# Fitting a nanobody to a YlbF family regulator

The target, a YlbF family regulator: MSALDKAFEMCIELGKIVAQTEEYKRFKESEYKLLHDEEARSLIENLQVLQMENQKKKLAGLEPTKEEEDKLKDMEKLALQNPLVKVSHYSNTKFHELMKTISSKIKEGITSCEK

The starting binder, a nanobody: EVQLVESGGGLVQAGDSLRLSCTASGRIPSGRAVAWFRQAPGKEREFVSVIAWGTRPTDYADSVRGRFSISADSAKNTVYLQMNSLKPEDTAVYYCAVLSVAAYFGRPSEDYVDHWGQGTQVTVSS

This is the structural model for those sequences.
């Protein structure tokens, strides 16, 4: 078995361990609850529409008006007042931080082979 | 759990068109988005296009805007990427992805991918 094959096997085993962390479980549970609540899901869908419309204007060399920027900020604020959206956002952030820490540990292992 | 299967890749000439399909094995919740990413040889995987599953707004990377079009057929659980005016620099493995809802705060990146497909090769010769 090549070193590359072994590395891939170890990554899969690492992934299985990550799936048992509280960070992963809370992320998945919070996302499930959000998507199965009509009010929370509707807030997310509305936010997606506004964000994509503002992004299209910037790429076309236009700037959103102050009114359009304010509408997006208001929708973001409203969405985060919903408890399910807030928990899902926080849990996703914590899981993302965990994944970045794992990547950092892999880099640490690579550099440990240098003298 | 959702499984994604891409199809429609192949070898084409510059200027040709190609249509990719991505079929999901299970229901995609309306609060999710589906995206295409691509990875060219020797490069990092990059965003290509996204569609919000329930509401249908779309977005594109600058390099493909005006040439590529993303669409969805909810009855078939399928997302399509129509690729027109193909260039050699479009050569890549194309991946379909379902995004987590956290992606709604920014341009989709692979950091927010919940599920990946296995990829389909697109090769554009000059």
């Amino acid at each position: 078995m090549s070193a590359l094959d072994k590395a891939f096997e170890m990554c899969i085993e690492l992934g299985k361990i990550v799936a048992q962390t509280e960070e992963y479980k809370r992320f998945k549970e919070s996302e499930y609850k959000l998507l199965h609540d009509e009010e929370a899901r509707s807030l997310i869908e509305n936010l997606q529409v506004l964000q994509m419309e503002n992004q299209k204007k910037k790429l076309a060399g236009l700037e959103p008006t102050k009114e359009e920027e304010d509408k997006l900020k208001d929708m973001e604020k409203l969405a985060l007042q919903n408890p399910l959206v807030k928990v899902s956002h926080y849990s996703n952030t914590k899981f993302h931080e965990l994944m970045k820490t794992i990547s950092s540990k892999i880099k640490e292992g690579i550099t440990s082979c240098e003298k | 759990e959702v499984q994604l299967v891409e199809s429609g890749g192949g070898l084409v000439q510059a200027g040709d068109s190609l249509r990719l399909s991505c079929t999901a094995s299970g229901r995609i919740p309306s609060g999710r988005a589906v995206a295409w990413f691509r990875q060219a040889p020797g490069k990092e995987r990059e965003f290509v296009s996204v569609i919000a599953w329930g509401t249908r707004p779309t977005d594109y990377a600058d390099s493909v805007r005006g040439r590529f079009s993303i669409s969805a057929d909810s009855a078939k659980n399928t997302v399509y990427l129509q690729m027109n005016s193909l260039k050699p620099e479009d050569t890549a493995v194309y991946y379909c992805a379902v995004l987590s809802v956290a992606a709604y705060f920014g341009r989709p990146s692979e950091d927010y991918v919940d599920h990946w497909g296995q990829g389909t090769q697109v090769t554009v010769s000059s």

The site is helical, mixing nonpolar target residues such as L35, I44, M52 and L80 with polar and charged ones such as K28, E31, E45 and Q48. All three binder loops, CDR1 to CDR3, reach it. Numbering runs sequentially along each chain and follows no antibody scheme.

Every structure and every effect on binding here is a model's prediction, with nothing measured. Each round mutates the running best, which begins as the starting binder.

## Round 1: S30H and T58S

Problem: In CDR1, S30 hydrogen-bonds to target R41 and E45. In CDR2, T58 makes a backbone hydrogen bond to target K56. What do S30H and T58S do?

Solution: The pair is predicted to be damaging and is dropped. The model cannot place this variant reliably, so no new contacts explain the result.

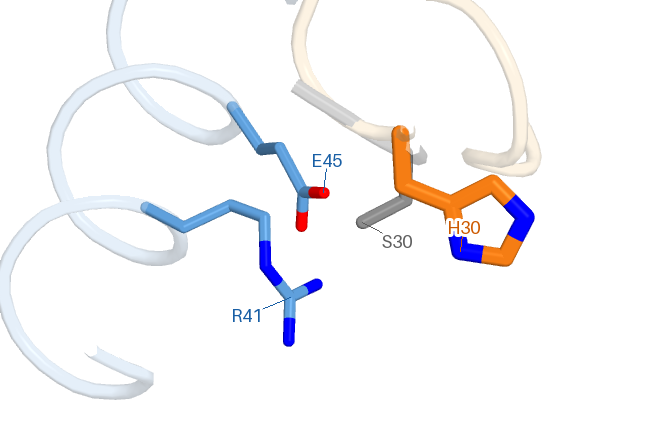
S30H beside target R41 and E45, with the old side chain gray, the new one orange and target residues blue. These views use one predicted model apiece and draw its polar contacts as dashes; the text goes by what most predictions agree on, which may be fewer bonds.

## Round 2: T58I and Y112L

Problem: Binder T58 has its backbone bond to target K56, while Y112 in CDR3 only grazes target N92. How do the nonpolar replacements T58I and Y112L fare?

Solution: This variant is less likely to bind, by the model, and the starting binder stays. Its placement is uncertain, and either mutation could be responsible.

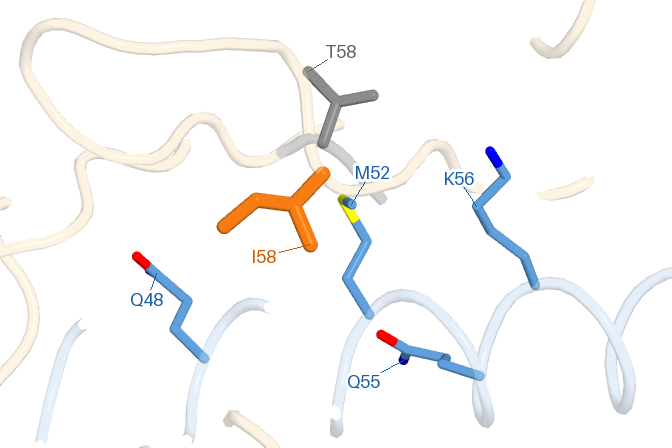
T58I with target Q48, M52, Q55 and K56.

## Round 3: S30D and A102P

Problem: Binder S30 bonds to target R41 and E45, and A102 in CDR3 rests against target N92. What follows from S30D and A102P?

Solution: The mutations are predicted to be damaging, and neither is kept. No dependable pose emerges. Aspartate might repel target E45, or proline might strain CDR3.

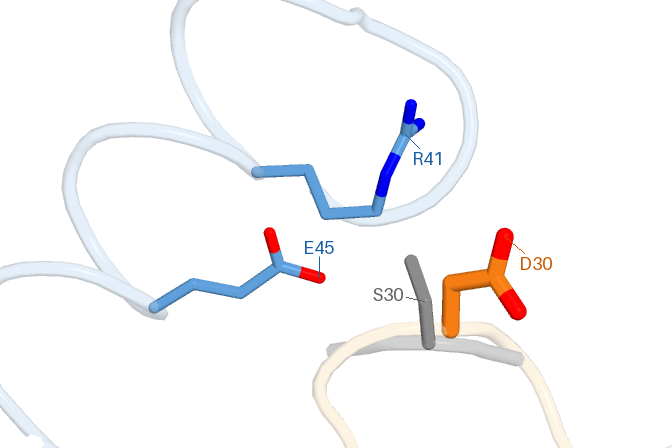
S30D laid onto the earlier design's pose, beside target R41 and E45.

## Round 4: D59S and Y104N

Problem: D59 in CDR2 lightly brushes target Q55, K56 and L59. Y104 in CDR3 lies against target I44 and Q48, with a backbone hydrogen bond to Q51. What happens with D59S and Y104N?

Solution: The variant is more likely to bind, by the model, and becomes the running best. S59 contacts and hydrogen-bonds to target Q55, while N104 sits against target L47 and Q48. Small, neutral polar groups may suit this glutamine-rich stretch, though the two contributions cannot be separated.

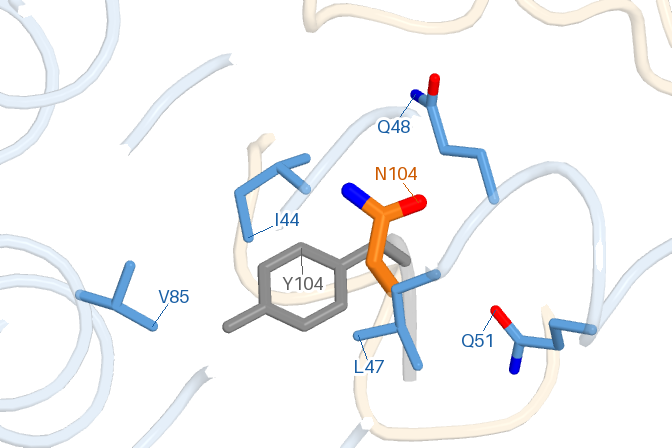
Y104N among target I44, L47, Q48, Q51 and V85.

## Round 5: R32L and S59G

Problem: R32 in CDR1 forms a salt bridge with target E31 and leans on L35, but lies near the target's similarly charged K28. Binder S59 bonds to target Q55. How do R32L and S59G change the balance?

Solution: They are predicted to be damaging, so the running best stands. L32 retains only the contact with target L35, and G59 finds no lasting partner. Losing a salt bridge and a hydrogen bond probably outweighs any relief from repulsion.

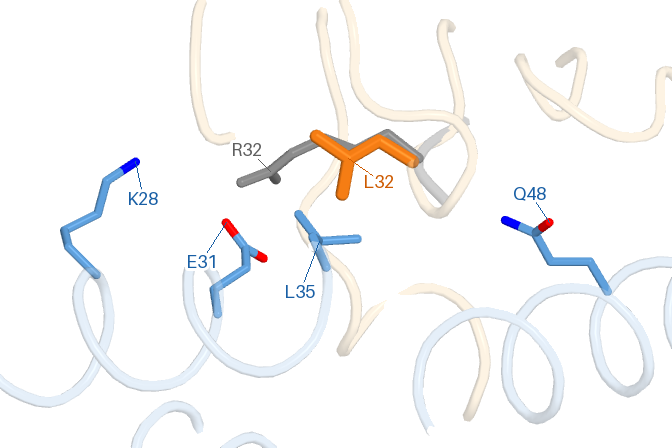
R32L with target K28, E31, L35 and Q48.

## Round 6: P57R and Y112R

Problem: P57 in CDR2 nestles against target V49 and M52, and binder Y112 skims target N92. What comes of adding positive charges through P57R and Y112R?

Solution: By the model, the variant is far less likely to bind, and it is discarded. With no trustworthy pose, the cause is a guess: arginine may be a poor match for the nonpolar patch under P57.

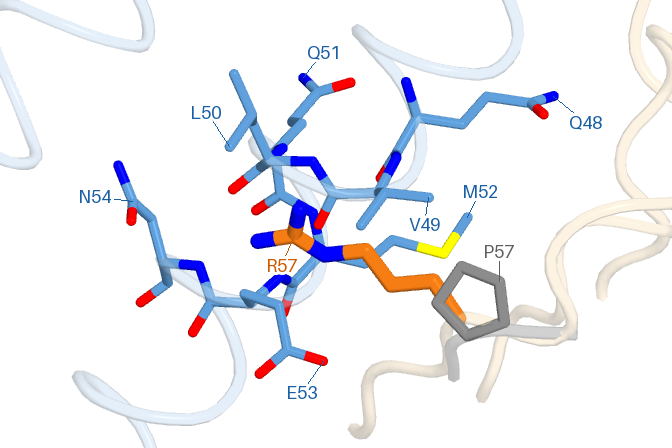
P57R laid onto the earlier design's pose, along target residues Q48 to N54.

## Round 7: R32Y and S59D

Problem: Binder R32 pairs with target E31 and touches L35, while binder S59 bonds to target Q55. What if R32Y is combined with S59D, which restores the starting aspartate?

Solution: The combination is predicted to be severely damaging and is set aside. The model settles on no clear arrangement. As in round 5, the salt bridge and the serine go together, so either may matter.

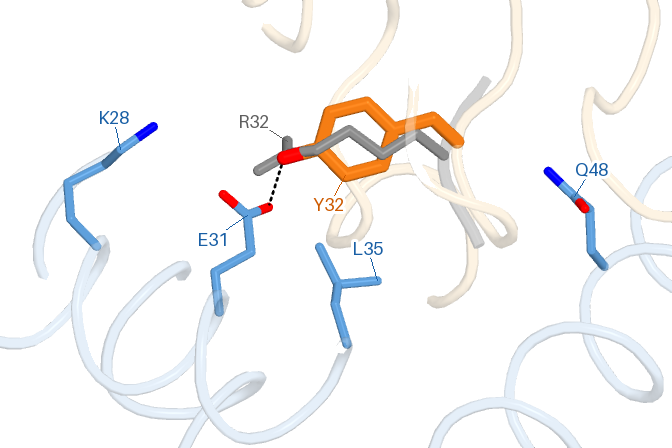
R32Y beside target K28, E31, L35 and Q48.

## Round 8: V101P and D114A

Problem: In CDR3, V101 contacts target E31, L34, L35 and I44 and makes a backbone hydrogen bond to E31. D114, in the same loop, forms a salt bridge with target K28 but sits near the target's negative E31. What is the net effect of V101P and D114A?

Solution: The pair is predicted to be advantageous and is carried forward. P101 keeps valine's packing partners but, lacking a backbone NH, loses the bond. A114 only grazes target F27, K28 and E31.

Nearby, binder S100 gains a hydrogen bond to target E31 and leaves F27. Binder F105 trades target L47 for Q48 and a backbone bond to Q51, and binder N104 stops pressing on target Q48. Proline may steady the loop, and removing aspartate may ease repulsion from target E31.

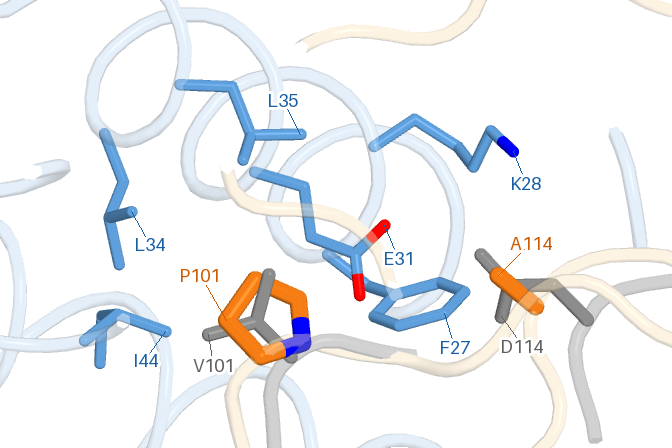
V101P and D114A with target F27, K28, E31, L34, L35 and I44.

## Round 9: A33S and T58W

Problem: A33 in CDR1 just reaches target Q48, and binder T58 now only brushes target M52 and K56. How does the design respond to A33S and T58W?

Solution: It is far more likely to bind, by the model, and both mutations join the running best. S33 still hardly meets target Q48, whereas W58 lies against target Q51 and M52.

The pose shifts: binder R56 comes to rest on target M52, and framework Y60 gains packing and a backbone hydrogen bond with target Q55. Binder P29, S30 and V50 let go of target L35, R41 and M52, respectively. The broad tryptophan ring plausibly covers surface that threonine, serine and isoleucine cannot, although a contribution from A33S remains possible.

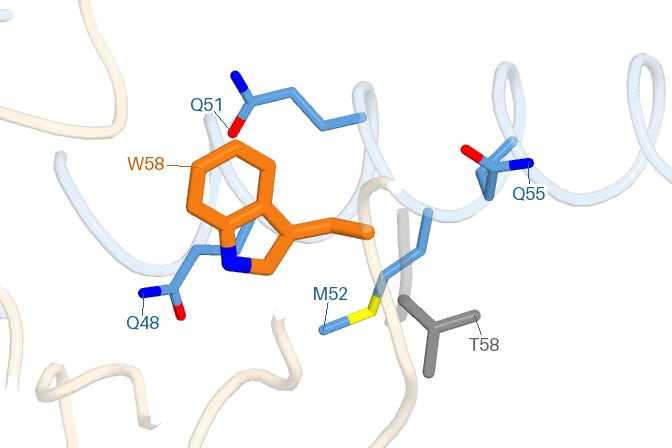
T58W with target Q48, Q51, M52 and Q55, the old binder laid onto the new pose.

## Round 10: Y112F and A114E

Problem: Binder Y112 lightly touches target N92 and H96, and binder A114 now rests on target F27. What do Y112F and A114E bring?

Solution: They are predicted to be strongly damaging and are not kept. The pose is unresolved. Glutamate may revive the repulsion from target E31, or the tyrosine hydroxyl may help support CDR3.

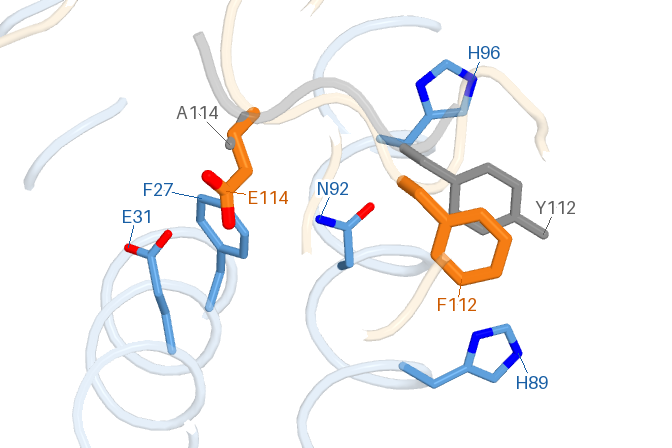
A114E and Y112F with target F27, E31, H89, N92 and H96.

## Round 11: G31Y and R56F

Problem: G31 in CDR1 makes a backbone hydrogen bond to target Q48. R56 in CDR2 contacts target M52 and forms a salt bridge with E53, near the target's positive K56. How do the aromatic mutations G31Y and R56F fare?

Solution: The model finds the variant much less likely to bind, leaving the running best unchanged. There is no reliable pose to inspect. Tyrosine may crowd the space around glycine, and phenylalanine cannot form the salt bridge.

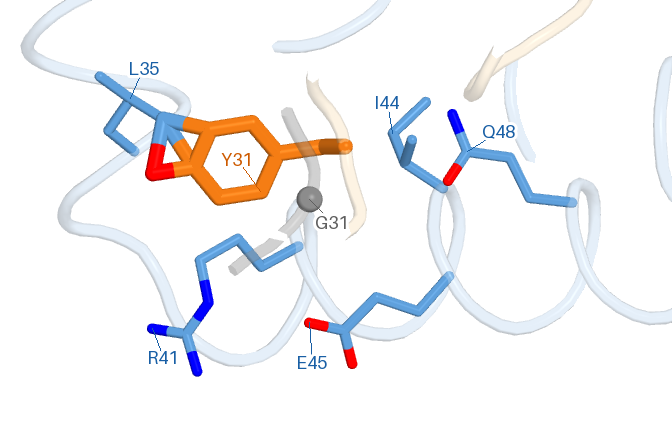
G31Y among target L35, R41, I44, E45 and Q48.

## Round 12: N104V and F105E

Problem: Binder N104 now touches target L47 and Q48 and hydrogen-bonds to Q48 and Q51. Its CDR3 neighbor F105 occupies a pocket of target I44, L47, E76, A79, L80, V85 and H89. What results from N104V and F105E?

Solution: The pair is predicted to be highly damaging and is dropped. The binder's position is uncertain, but chemistry suggests two causes. Valine's side chain cannot hydrogen-bond, and glutamate would carry negative charge into a mostly nonpolar pocket beside target E76.

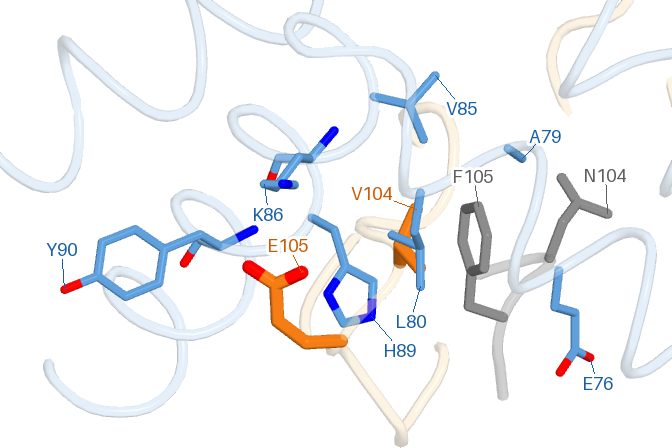
N104V and F105E laid onto the earlier design's pose, near target E76, A79, L80, V85 and H89.

## Round 13: P101V and F105W

Problem: Binder P101 sits against target E31, L34, L35 and I44, and binder F105 fills the pocket around target L80. What happens when P101V restores valine and F105W enlarges the ring?

Solution: This design is far less likely to bind, by the model, so the running best holds. V101 keeps those partners and regains its backbone bond to target E31, while W105 loses target I44 and A79.

The pose shifts, adding some contacts but undoing several from round 9, including binder W58 on target Q51 and the bond from binder Y60 to target Q55. The larger ring may sit badly in the pocket, or the loop may miss proline's stiffness.

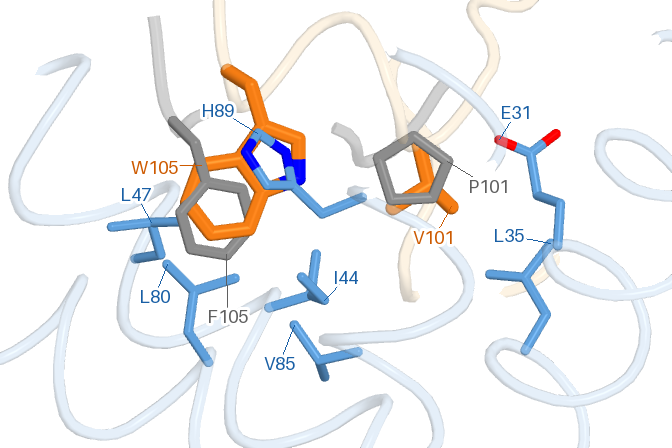
F105W and P101V with target E31, L35, I44, L47, L80, V85 and H89.

## Round 14: A52F and P57R

Problem: In CDR2, A52 rests on target Q48, and P57 now only skims target M52 and Q55. What do the larger side chains of A52F and P57R do?

Solution: They are predicted to be very damaging, and neither is retained. F52 reaches target Q48, Q51 and M52, and R57 meets target V49. Despite other gains, binder W58 loses target Q51 and M52, and binder R56 also leaves target M52. Phenylalanine may compete with tryptophan for one surface, though P57R, shared with round 6, is also suspect.

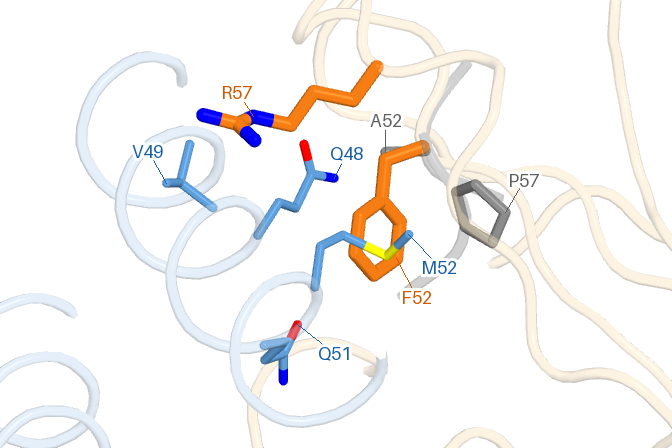
A52F and P57R beside target Q48, V49, Q51 and M52.

## Round 15: F105V and E110T

Problem: Binder F105 spans its pocket from target I44 to H89, while E110 in CDR3 grazes target H96. How do F105V and E110T turn out?

Solution: By the model, the variant is much less likely to bind, and it is discarded. V105 reaches only target L80, and T110 stays peripheral. Other CDR3 contacts rearrange, with binder D111 gaining a hydrogen bond to target H96 and binder P101 losing target I44. An underfilled pocket is the likeliest explanation.

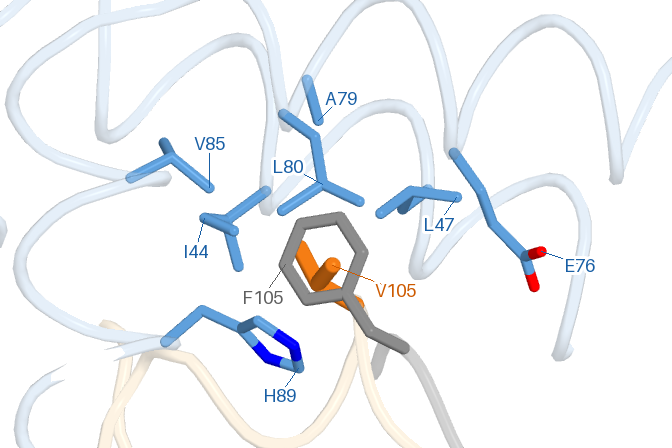
F105V among target I44, L47, E76, A79, L80, V85 and H89.

## What this target wants from a binder

The overall best design comes from round 9 and carries A33S, T58W, D59S, V101P, Y104N and D114A. By the model, it is far more likely to bind than the starting nanobody, and its interface is predicted with confidence.

Its sequence: EVQLVESGGGLVQAGDSLRLSCTASGRIPSGRSVAWFRQAPGKEREFVSVIAWGTRPWSYADSVRGRFSISADSAKNTVYLQMNSLKPEDTAVYYCAVLSPAANFGRPSEDYVAHWGQGTQVTVSS

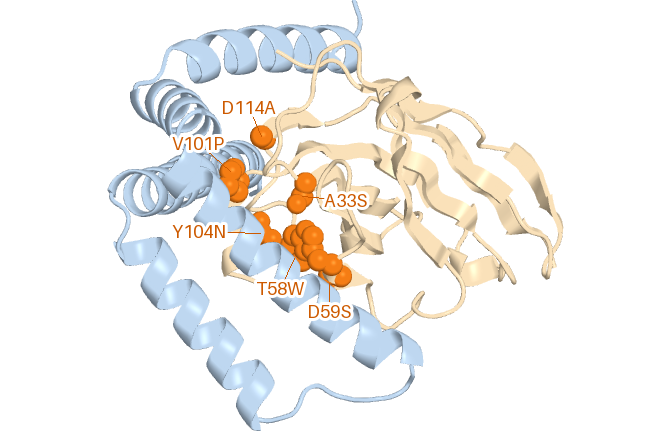
The whole final complex, with the target pale blue, the binder pale orange and side chains that differ from the start as orange spheres.

Because the mutations come in pairs, preferences at single positions are inferences. In CDR3, the predictions favor phenylalanine at 105 for the pocket around target L80, proline at 101 against target L34, L35 and I44, and a compact hydrogen-bonding residue at 104 facing target Q48 and Q51. A small, neutral residue appears to suit binder position 114, near target F27 and E31.

In CDR2, they favor a broad aromatic ring at 58 over target Q51 and M52, with serine at 59 and arginine at 56, the latter pairing with target E53. In CDR1, they favor keeping S30, G31 and R32 for polar links to target E45, Q48 and E31, respectively.

The predictions argue against charging, shrinking or enlarging binder F105, and against acidic residues at binder positions 59 and 114, bulk at 31 and 52, and arginine at 57. They also favor leaving binder Y112 alone: it makes little contact, yet every variant that replaces it is predicted to be less likely to bind.